Substitutions in a minibinder against a SPASM domain protein

The target is a bacterial 4Fe4S-binding SPASM domain-containing protein.

Target sequence: MLTLSRDNMDQVIPLAESLTGSVERLTFNRLSQVGEGASLEIPTKNRLISFMKQYLVASRTSKILGFKDNLFNIFRHHYHRPLFGGCTHFGCGAAFNFFALLPDGEVHACRKFPSRIGNILENDMNSIYESKAARQYRQGCQACKGCPVRKKCGGCLAVSYGQGSDVFKDKDPHCFMAEREEVLANF

Starting minibinder: MPAIELNPKYKGGKRQRFYVKDDFSRVAPGLYTLYVELLDDKTARITRRNNETGEVKERIVEL

Predicted structure:
């Protein structure tokens, strides 16, 4: 797994070519600007769209390039193709099929950003899973309500958090669902 | 970061994953150590040690 930032975007496909035969799969995730990543820059939306097109083209001949970013479902929707499972088979998996457990017993919805949903020393995991906070993280952003790809997308809450967005209201800052067809066309 | 697959909670029988992490703690880094012992597919013994005092808090929980 490679963390994608503004500074390393041009290296991803050449790296995949150099690692062919040495590793079975290479995927990327987008930078969350939290902790050590806080000083790094995320790509612009237009640069990300261009990169993802290049990635789709390279994946036709690459033996190791894989898909994980939920935003690829925007392209699949645009081309009337079945959606893929995204990050976790169900889009964003925060508080759904993964959790972060801190040394003090706190449970967070995602390992990439502060997202407390309870404490394992206070409640069983099922009670934490059914908490109001956990349900909010699974619901994700309100701006994604009614989006045709919502079931397999939801963007990345960690990327949204790292940009200072309200993860419960604002969509992923890289979301390009509203872009014109000509921007999404042509590889 | 190591992933601990503890129980299957979503479609397809895949297990939920826990990531142990220290970056977001509301307490001083290194104050606590947490131990997770799987007792069976659905139950774990959670032990928290205060590294400054040696105090231990333990709980058996359903996952």
């Amino acid at each position: 797994m490679l963390t994608l930032s503004r500074d390393n975007m041009d290296q991803v496909i050449p790296l995949a070519e150099s690692l062919t035969g040495s590793v079975e799969r290479l995927t990327f995730n987008r930078l969350s600007q939290v902790g050590e990543g806080a000083s790094l820059e995320i790509p612009t939306k237009n640069r990300l769209i261009s990169f993802m097109k290049q990635y789709l083209v390279a994946s036709r001949t690459s033996k190791i390039l894989g898909f994980k970013d939920n935003l690829f479902n925007i392209f699949r929707h645009h081309y009337h193709r079945p959606l893929f499972g995204g990050c976790t088979h169900f889009g964003c998996g925060a508080a759904f099929n993964f959790f972060a457990l801190l040394p003090d017993g706190e449970v967070h919805a995602c390992r990439k950003f502060p997202s407390r949903i309870g404490n394992i020393l206070e409640n069983d995991m099922n009670s934490i899973y059914e908490s109001k906070a956990a349900r909010q993280y699974r619901q994700g952003c309100q701006a994604c309500k009614g989006c045709p790809v919502r079931k397999k997308c939801g963007g990345c809450l960690a990327v949204s958090y790292g940009q200072g967005s309200d993860v419960f209201k604002d969509k992923d800052p890289h979301c390009f669902m509203a872009e014109r067809e000509e921007v999404l066309a042509n590889f | 970061m190591p992933a601990i697959e503890l129980n299957p909670k979503y479609k397809g029988g895949k297990r939920q994953r826990f990531y142990v992490k220290d970056d977001f703690s509301r307490v001083a880094p290194g104050l606590y150590t947490l131990y997770v012992e799987l007792l069976d597919d659905k139950t774990a013994r959670i032990t928290r040690r205060n590294n400054e005092t040696g105090e231990v808090k333990e709980r058996i929980v359903e996952l």

All structures and binding effects described here are predicted by computation; none has been measured in a laboratory.

Binder residue F24 rests against the target's V34, H108 and the loop from R111 to P114, while binder K57 only grazes target L121. What happens with F24→D and K57→W?

Result: The mutant ranks lower and cannot be placed reliably on the target, so the starting sequence remains the working design. A short, charged aspartate probably cannot cover the surface that the ring did, though the tryptophan may also contribute.

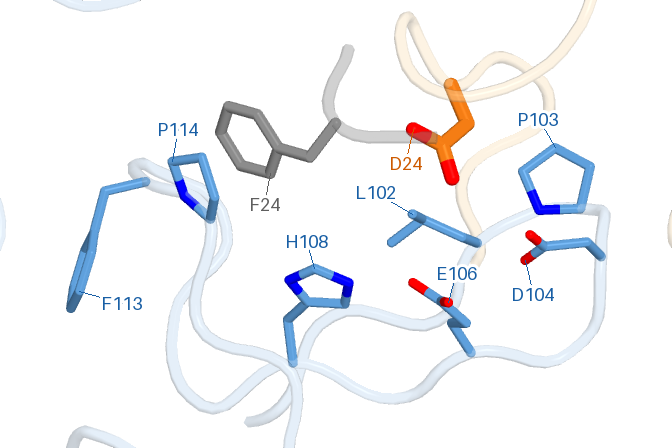
F24→D, overlaid on the earlier pose near target H108, F113 and P114, with the old side chain gray, the new one orange and target residues blue. Here and below, any dashes link polar atoms that lie close in one sampled model; the discussion ignores those that don't recur across predictions.

The binder's M1 brushes target R111, and its R26 forms a salt bridge with target E106 while lying near the like-charged R116. How do M1→A and R26→K fare?

Result: Predicted affinity is about the same, and neither substitution is kept. A1 makes no steady contact and K26 only skims target D104 and E106, suggesting that the salt bridge is worth little beside a repelling charge.

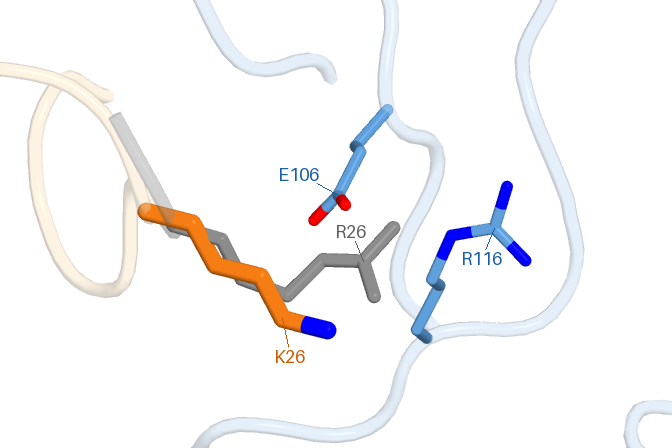
R26→K beside target E106 and R116.

Binder L34 lies on a strand facing target L101, P103 and G105, while binder F24 covers the patch around target F113. What if they trade side chains, through F24→L and L34→F?

Result: The modelled interface deteriorates sharply, leaving no dependable binding mode. Both sites stay hydrophobic, so shape probably matters at one or both.

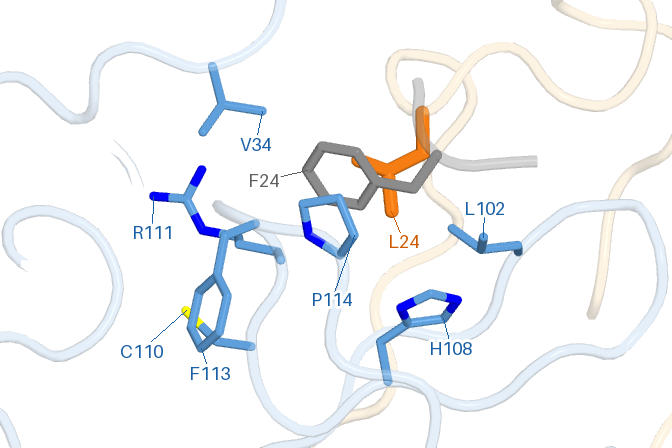
F24→L among target V34, H108, R111 and F113.

N7, on the binder's first strand, has no stable target contact, and V61, on its sixth, leans on target I120. What comes of N7→R with V61→A?

Result: Predicted affinity rises, and both substitutions enter the working design. R7 finds no steady partner, A61 still meets I120, and binder R59 stops packing against target N123. These contacts do not explain the gain.

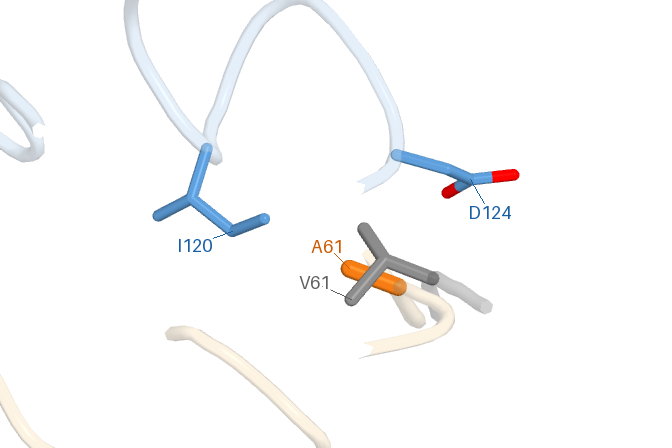
V61→A next to target I120 and D124.

On the binder's fifth strand, R48 lies along target D104 and L121 and hydrogen-bonds to the D104 backbone. What does R48→L do?

Result: It is predicted to impair binding severely, and no convincing complex emerges. Leucine offers hydrocarbon but lacks arginine's reach and side-chain hydrogen-bond donors, which this site appears to need.

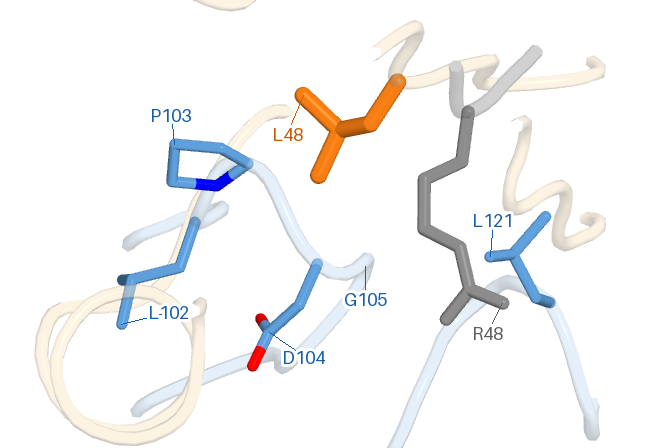
R48→L, overlaid on the earlier pose, with target D104 and L121.

Binder K9 hydrogen-bonds to target N126. Binder R59, on the sixth strand, bonds to the target's I120 backbone, touches L121 and forms a salt bridge with D124. Where do K9→Y and R59→A leave the design?

Result: The ranking hardly moves, and the working design stays. The mutant sits differently on the target, with A59 touching only L121 and Y9 lacking a steady partner. The new arrangement may make up for the missing polar bonds.

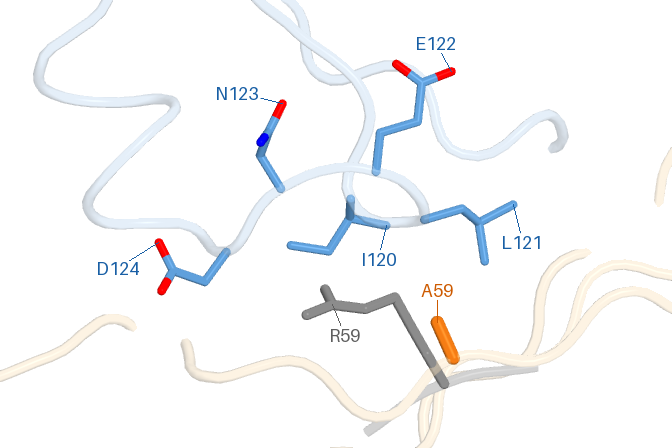
R59→A facing the target stretch from I120 to D124.

K21, in a binder loop, pairs its backbone with target L101 and lies against target R111. Binder I46, on the fifth strand, contacts target I120 and L121. What follows from K21→H and I46→T?

Result: The pair is computed to be unfavorable. H21 keeps R111 but loses the backbone bond. T46 retains both neighbors, while binder A61 slips from target I120 to D124. Either the lost bond or a more polar side chain on a hydrophobic patch could be responsible.

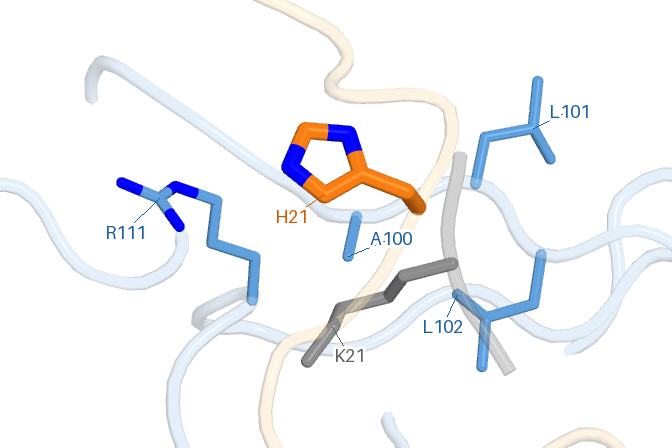
K21→H near target L101 and R111.

Glutamine is similar in size to leucine but ends in an amide. What is the effect of L34→Q alone, where the binder meets target L101, P103 and G105?

Result: Predicted affinity falls steeply, and the binder's position becomes uncertain. The likely reason is that burying an amide against this largely nonpolar surface strips it of water without supplying replacement hydrogen bonds.

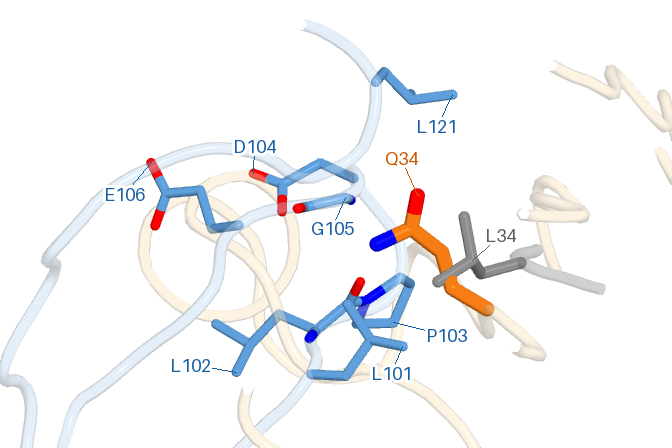
L34→Q, overlaid on the earlier pose, with target L101, P103 and G105.

Q16, on the binder's second strand, bonds to the backbone of target F96 and touches F99, while binder A61 sits against target I120. How does a mutant with Q16→A and A61→L compare?

Result: It ranks far lower. A16 keeps F99 but loses the hydrogen bond. L61 reaches target I120, D124 and M125, yet its binder neighbor E62 loses its backbone bond to D124. The larger side chain may wedge the strand away, although the loss at position 16 could matter too.

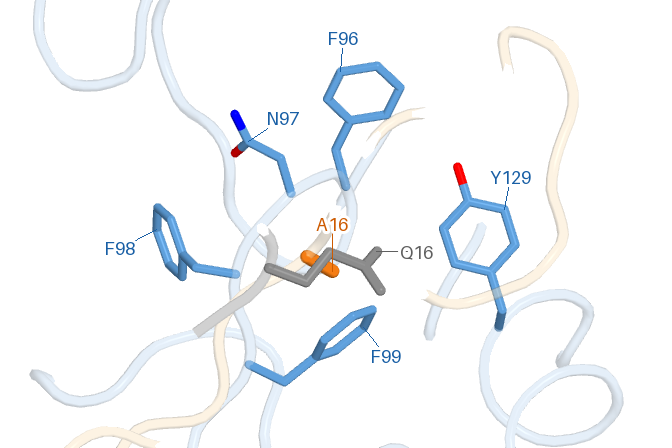
Q16→A beside target F96 and F99.

The binder's terminal L63 nestles against target I120 and M125, and its K9 bonds to target N126. What do K9→Q and L63→R bring?

Result: The modelled interface deteriorates greatly, with no trustworthy placement. A charge on that hydrophobic patch is a plausible cause, but its effect cannot be separated from that of Q9.

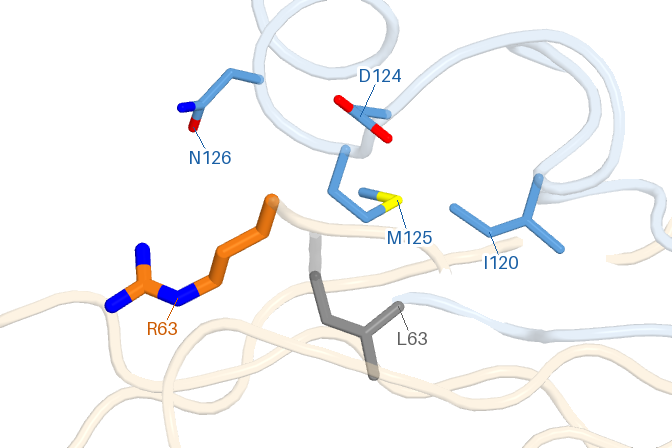
L63→R, overlaid on the earlier pose, near target I120 and M125.

Binder L34 occupies the site by target L101 and P103, and binder R59 pairs with target D124. What about L34→Y together with R59→E?

Result: They are computed to be strongly unfavorable, and the complex is poorly defined. Tyrosine may be too bulky for the leucine site, and glutamate would be expected to repel D124.

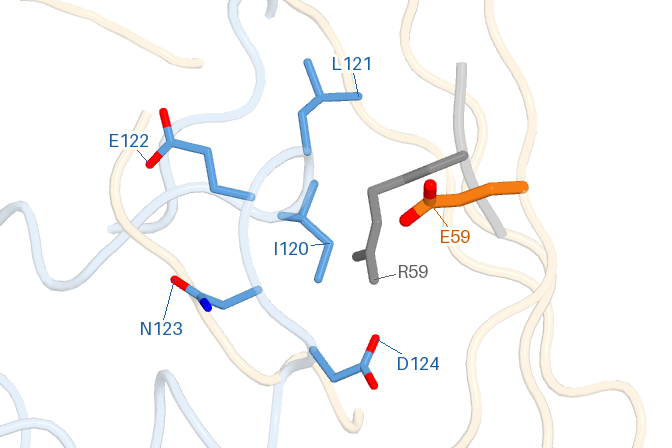
R59→E, overlaid on the earlier pose, with target I120, L121 and D124.

Binder E62 makes backbone bonds to target D124 and M125, with its acidic side chain close to that of D124. What if E62→Y is combined with L34→I at the site formed by target L101, P103 and G105?

Result: Predicted affinity falls. Y62 keeps the backbone bonds and removes the repulsion, but I34 no longer reaches G105. Binder R48 also loses its bond to target D104, and binder L63 leaves target I120 and M125. Isoleucine branches nearer the backbone than leucine and may fit less well, though Y62 could share the blame.

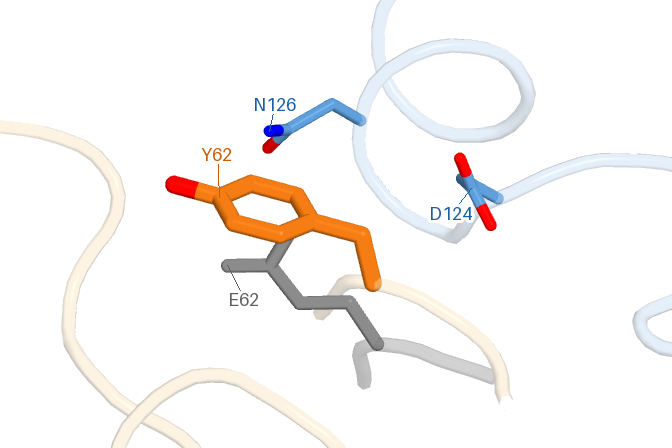
E62→Y near target D124 and N126.

The backbone of binder R17 pairs with target N97 and F99, while binder R59 engages target I120, L121 and D124. How do R17→K and R59→M turn out?

Result: This mutant ranks much lower and has no reliable docked position. Methionine cannot make arginine's polar bonds, but neither can the alanine tolerated earlier, so that loss alone does not explain the drop.

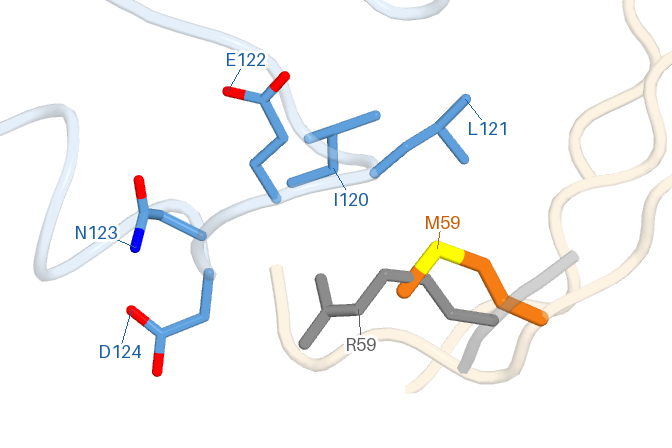
R59→M with target I120, L121 and D124.

Binder K21 adjoins target L101 and R111, and binder I46 meets target I120 and L121. What is the outcome of K21→W and I46→W?

Result: The substitutions are predicted to impair binding badly, and no clear arrangement is found. One or both of the large indole rings probably lack room.

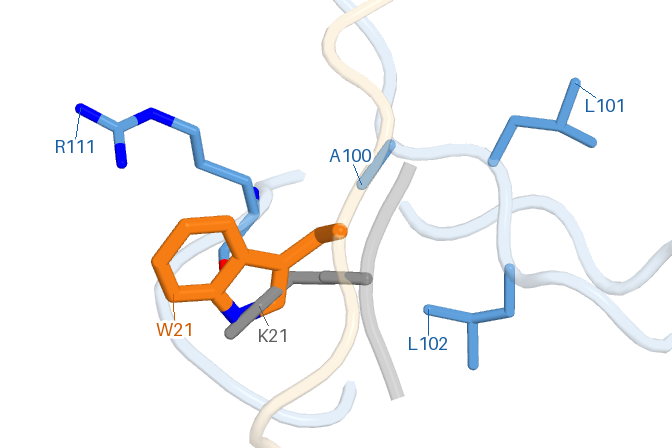
K21→W beside target L101 and R111.

On the binder's sixth strand, R59 and A61 both contact target I120, and R59 also holds target L121 and D124. What happens with R59→Y and A61→I?

Result: Predicted affinity falls a long way. The binder shifts, and neither new residue keeps a steady contact. Its L34 and I46 lose target G105 and I120 respectively, and its R26 salt bridge breaks. Bulk on this strand may dislodge the neighboring strands as well.

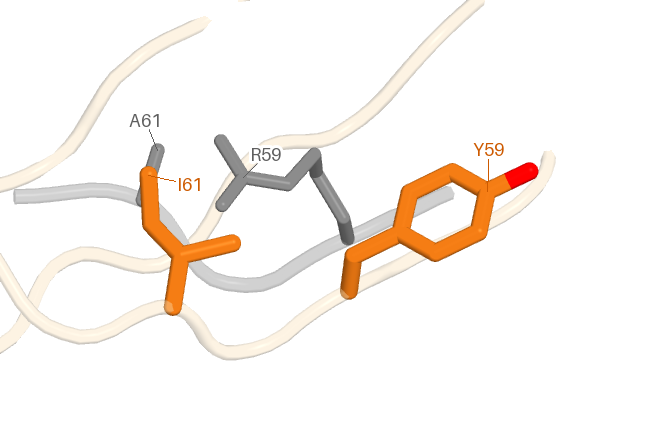
R59→Y and A61→I, with the old binder overlaid on the new pose.

K14, on the binder's second strand, touches target T88, while binder A61 abuts target I120. How does the design respond to K14→E and A61→Y?

Result: The modelled interface deteriorates markedly. Y61 contacts target I120, D124 and M125 and bonds to the M125 backbone, but E14 has no steady partner. The binder moves, losing the salt bridges of its R26 and R59. Local gains from a large residue at position 61 again seem to come at a cost elsewhere.

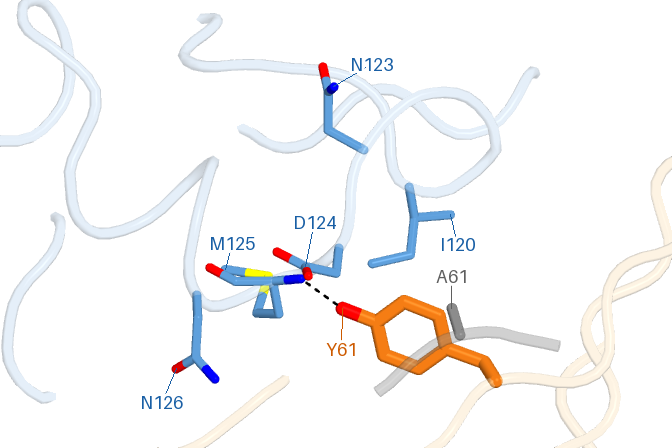
A61→Y among target I120, D124 and M125.

R15, also on the binder's second strand, makes only glancing contact with target N97. What does R15→V do by itself?

Result: Predicted affinity rises sharply, and this mutant becomes the working design. V15 settles against target Y129 and the binder shifts. Its R17 gives up backbone pairing with target N97 and F99, and its Q16 leaves F99. Meanwhile the binder's N-terminus engages: M1 pairs with the backbone of target R111 and touches F113, and A3 meets target A100. Valine suits both a strand and an aromatic neighbor, but much of the gain may come from the wider rearrangement.

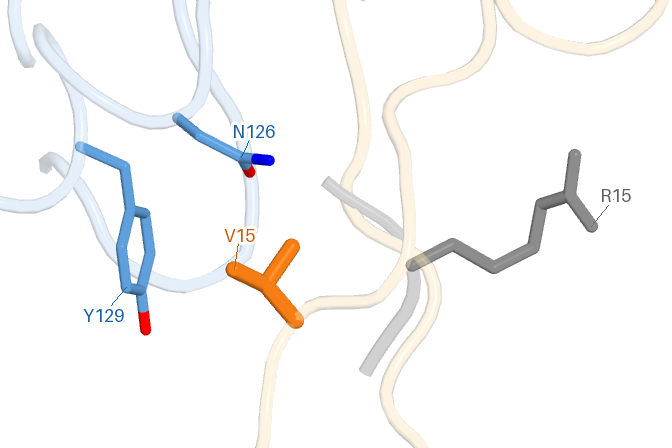
R15→V near target N126 and Y129, with the old binder overlaid on the new pose.

E5, on the binder's first strand, now touches target F98. Binder E62 still bonds through its backbone to target D124 and M125, close to the charge of D124. What do E5→I and E62→Q produce?

Result: The modelled interface improves, and both substitutions are kept. I5 lies against target A100 and R111, and Q62 preserves the backbone bonds without the like charge. Binder M1 gains target P114, while binder L6 loses its packing with target L101. Added hydrophobic contact and relief of repulsion are both plausible contributors.

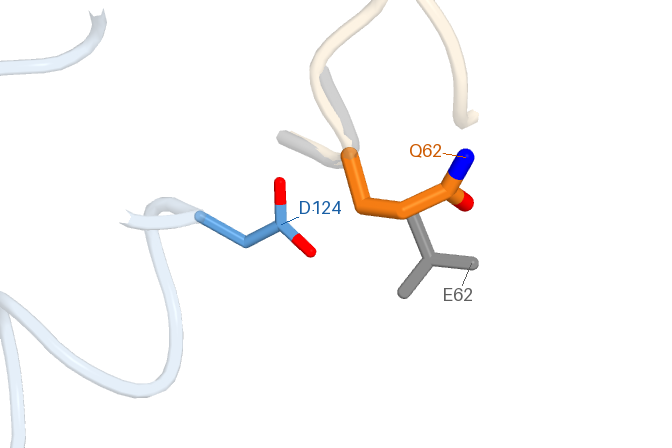
E62→Q beside target D124.

This last mutant is the best design overall. It carries E5→I, N7→R, R15→V, V61→A and E62→Q, ranks far higher than the start, and has a confidently predicted interface.

Final minibinder: MPAIILRPKYKGGKVQRFYVKDDFSRVAPGLYTLYVELLDDKTARITRRNNETGEVKERIAQL

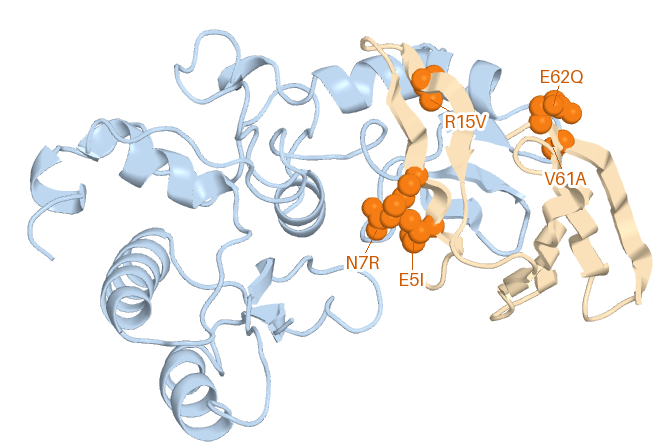
The final complex, with the target pale blue, the binder pale orange and the side chains that differ from the start as orange spheres.

The predictions favor a binder that pairs its backbone with the target's strand at F99 and L101. In the final design, binder L6 and I4 do this, while M1 and Q62 add backbone bonds to target R111 and M125. Nonpolar and aromatic side chains surround that pairing: binder I5 covers target A100, and binder Y10, V15 and F18 gather around target Y129. Valine at position 15 is the only gain traced to a single substitution.

Elsewhere, the models favor leucine at binder position 34 against target L101, P103 and G105, and arginine at 48 to reach the backbone of target D104. Paired substitutions suggest, less firmly, a medium hydrophobic residue at 46 and a small one at 61 against target I120, with neutral glutamine at 62 beside target D124. Binder R59 supplies a salt bridge to D124, although one mutant holds its rank without it.

The clearest things to avoid, by these predictions, are polar glutamine at binder position 34 and leucine at 48. Aromatic rings at 34 or 46, bulk at 61, a negative charge at 59 and a positive one at 63 also appear only in mutants that rank far lower, though always alongside another substitution.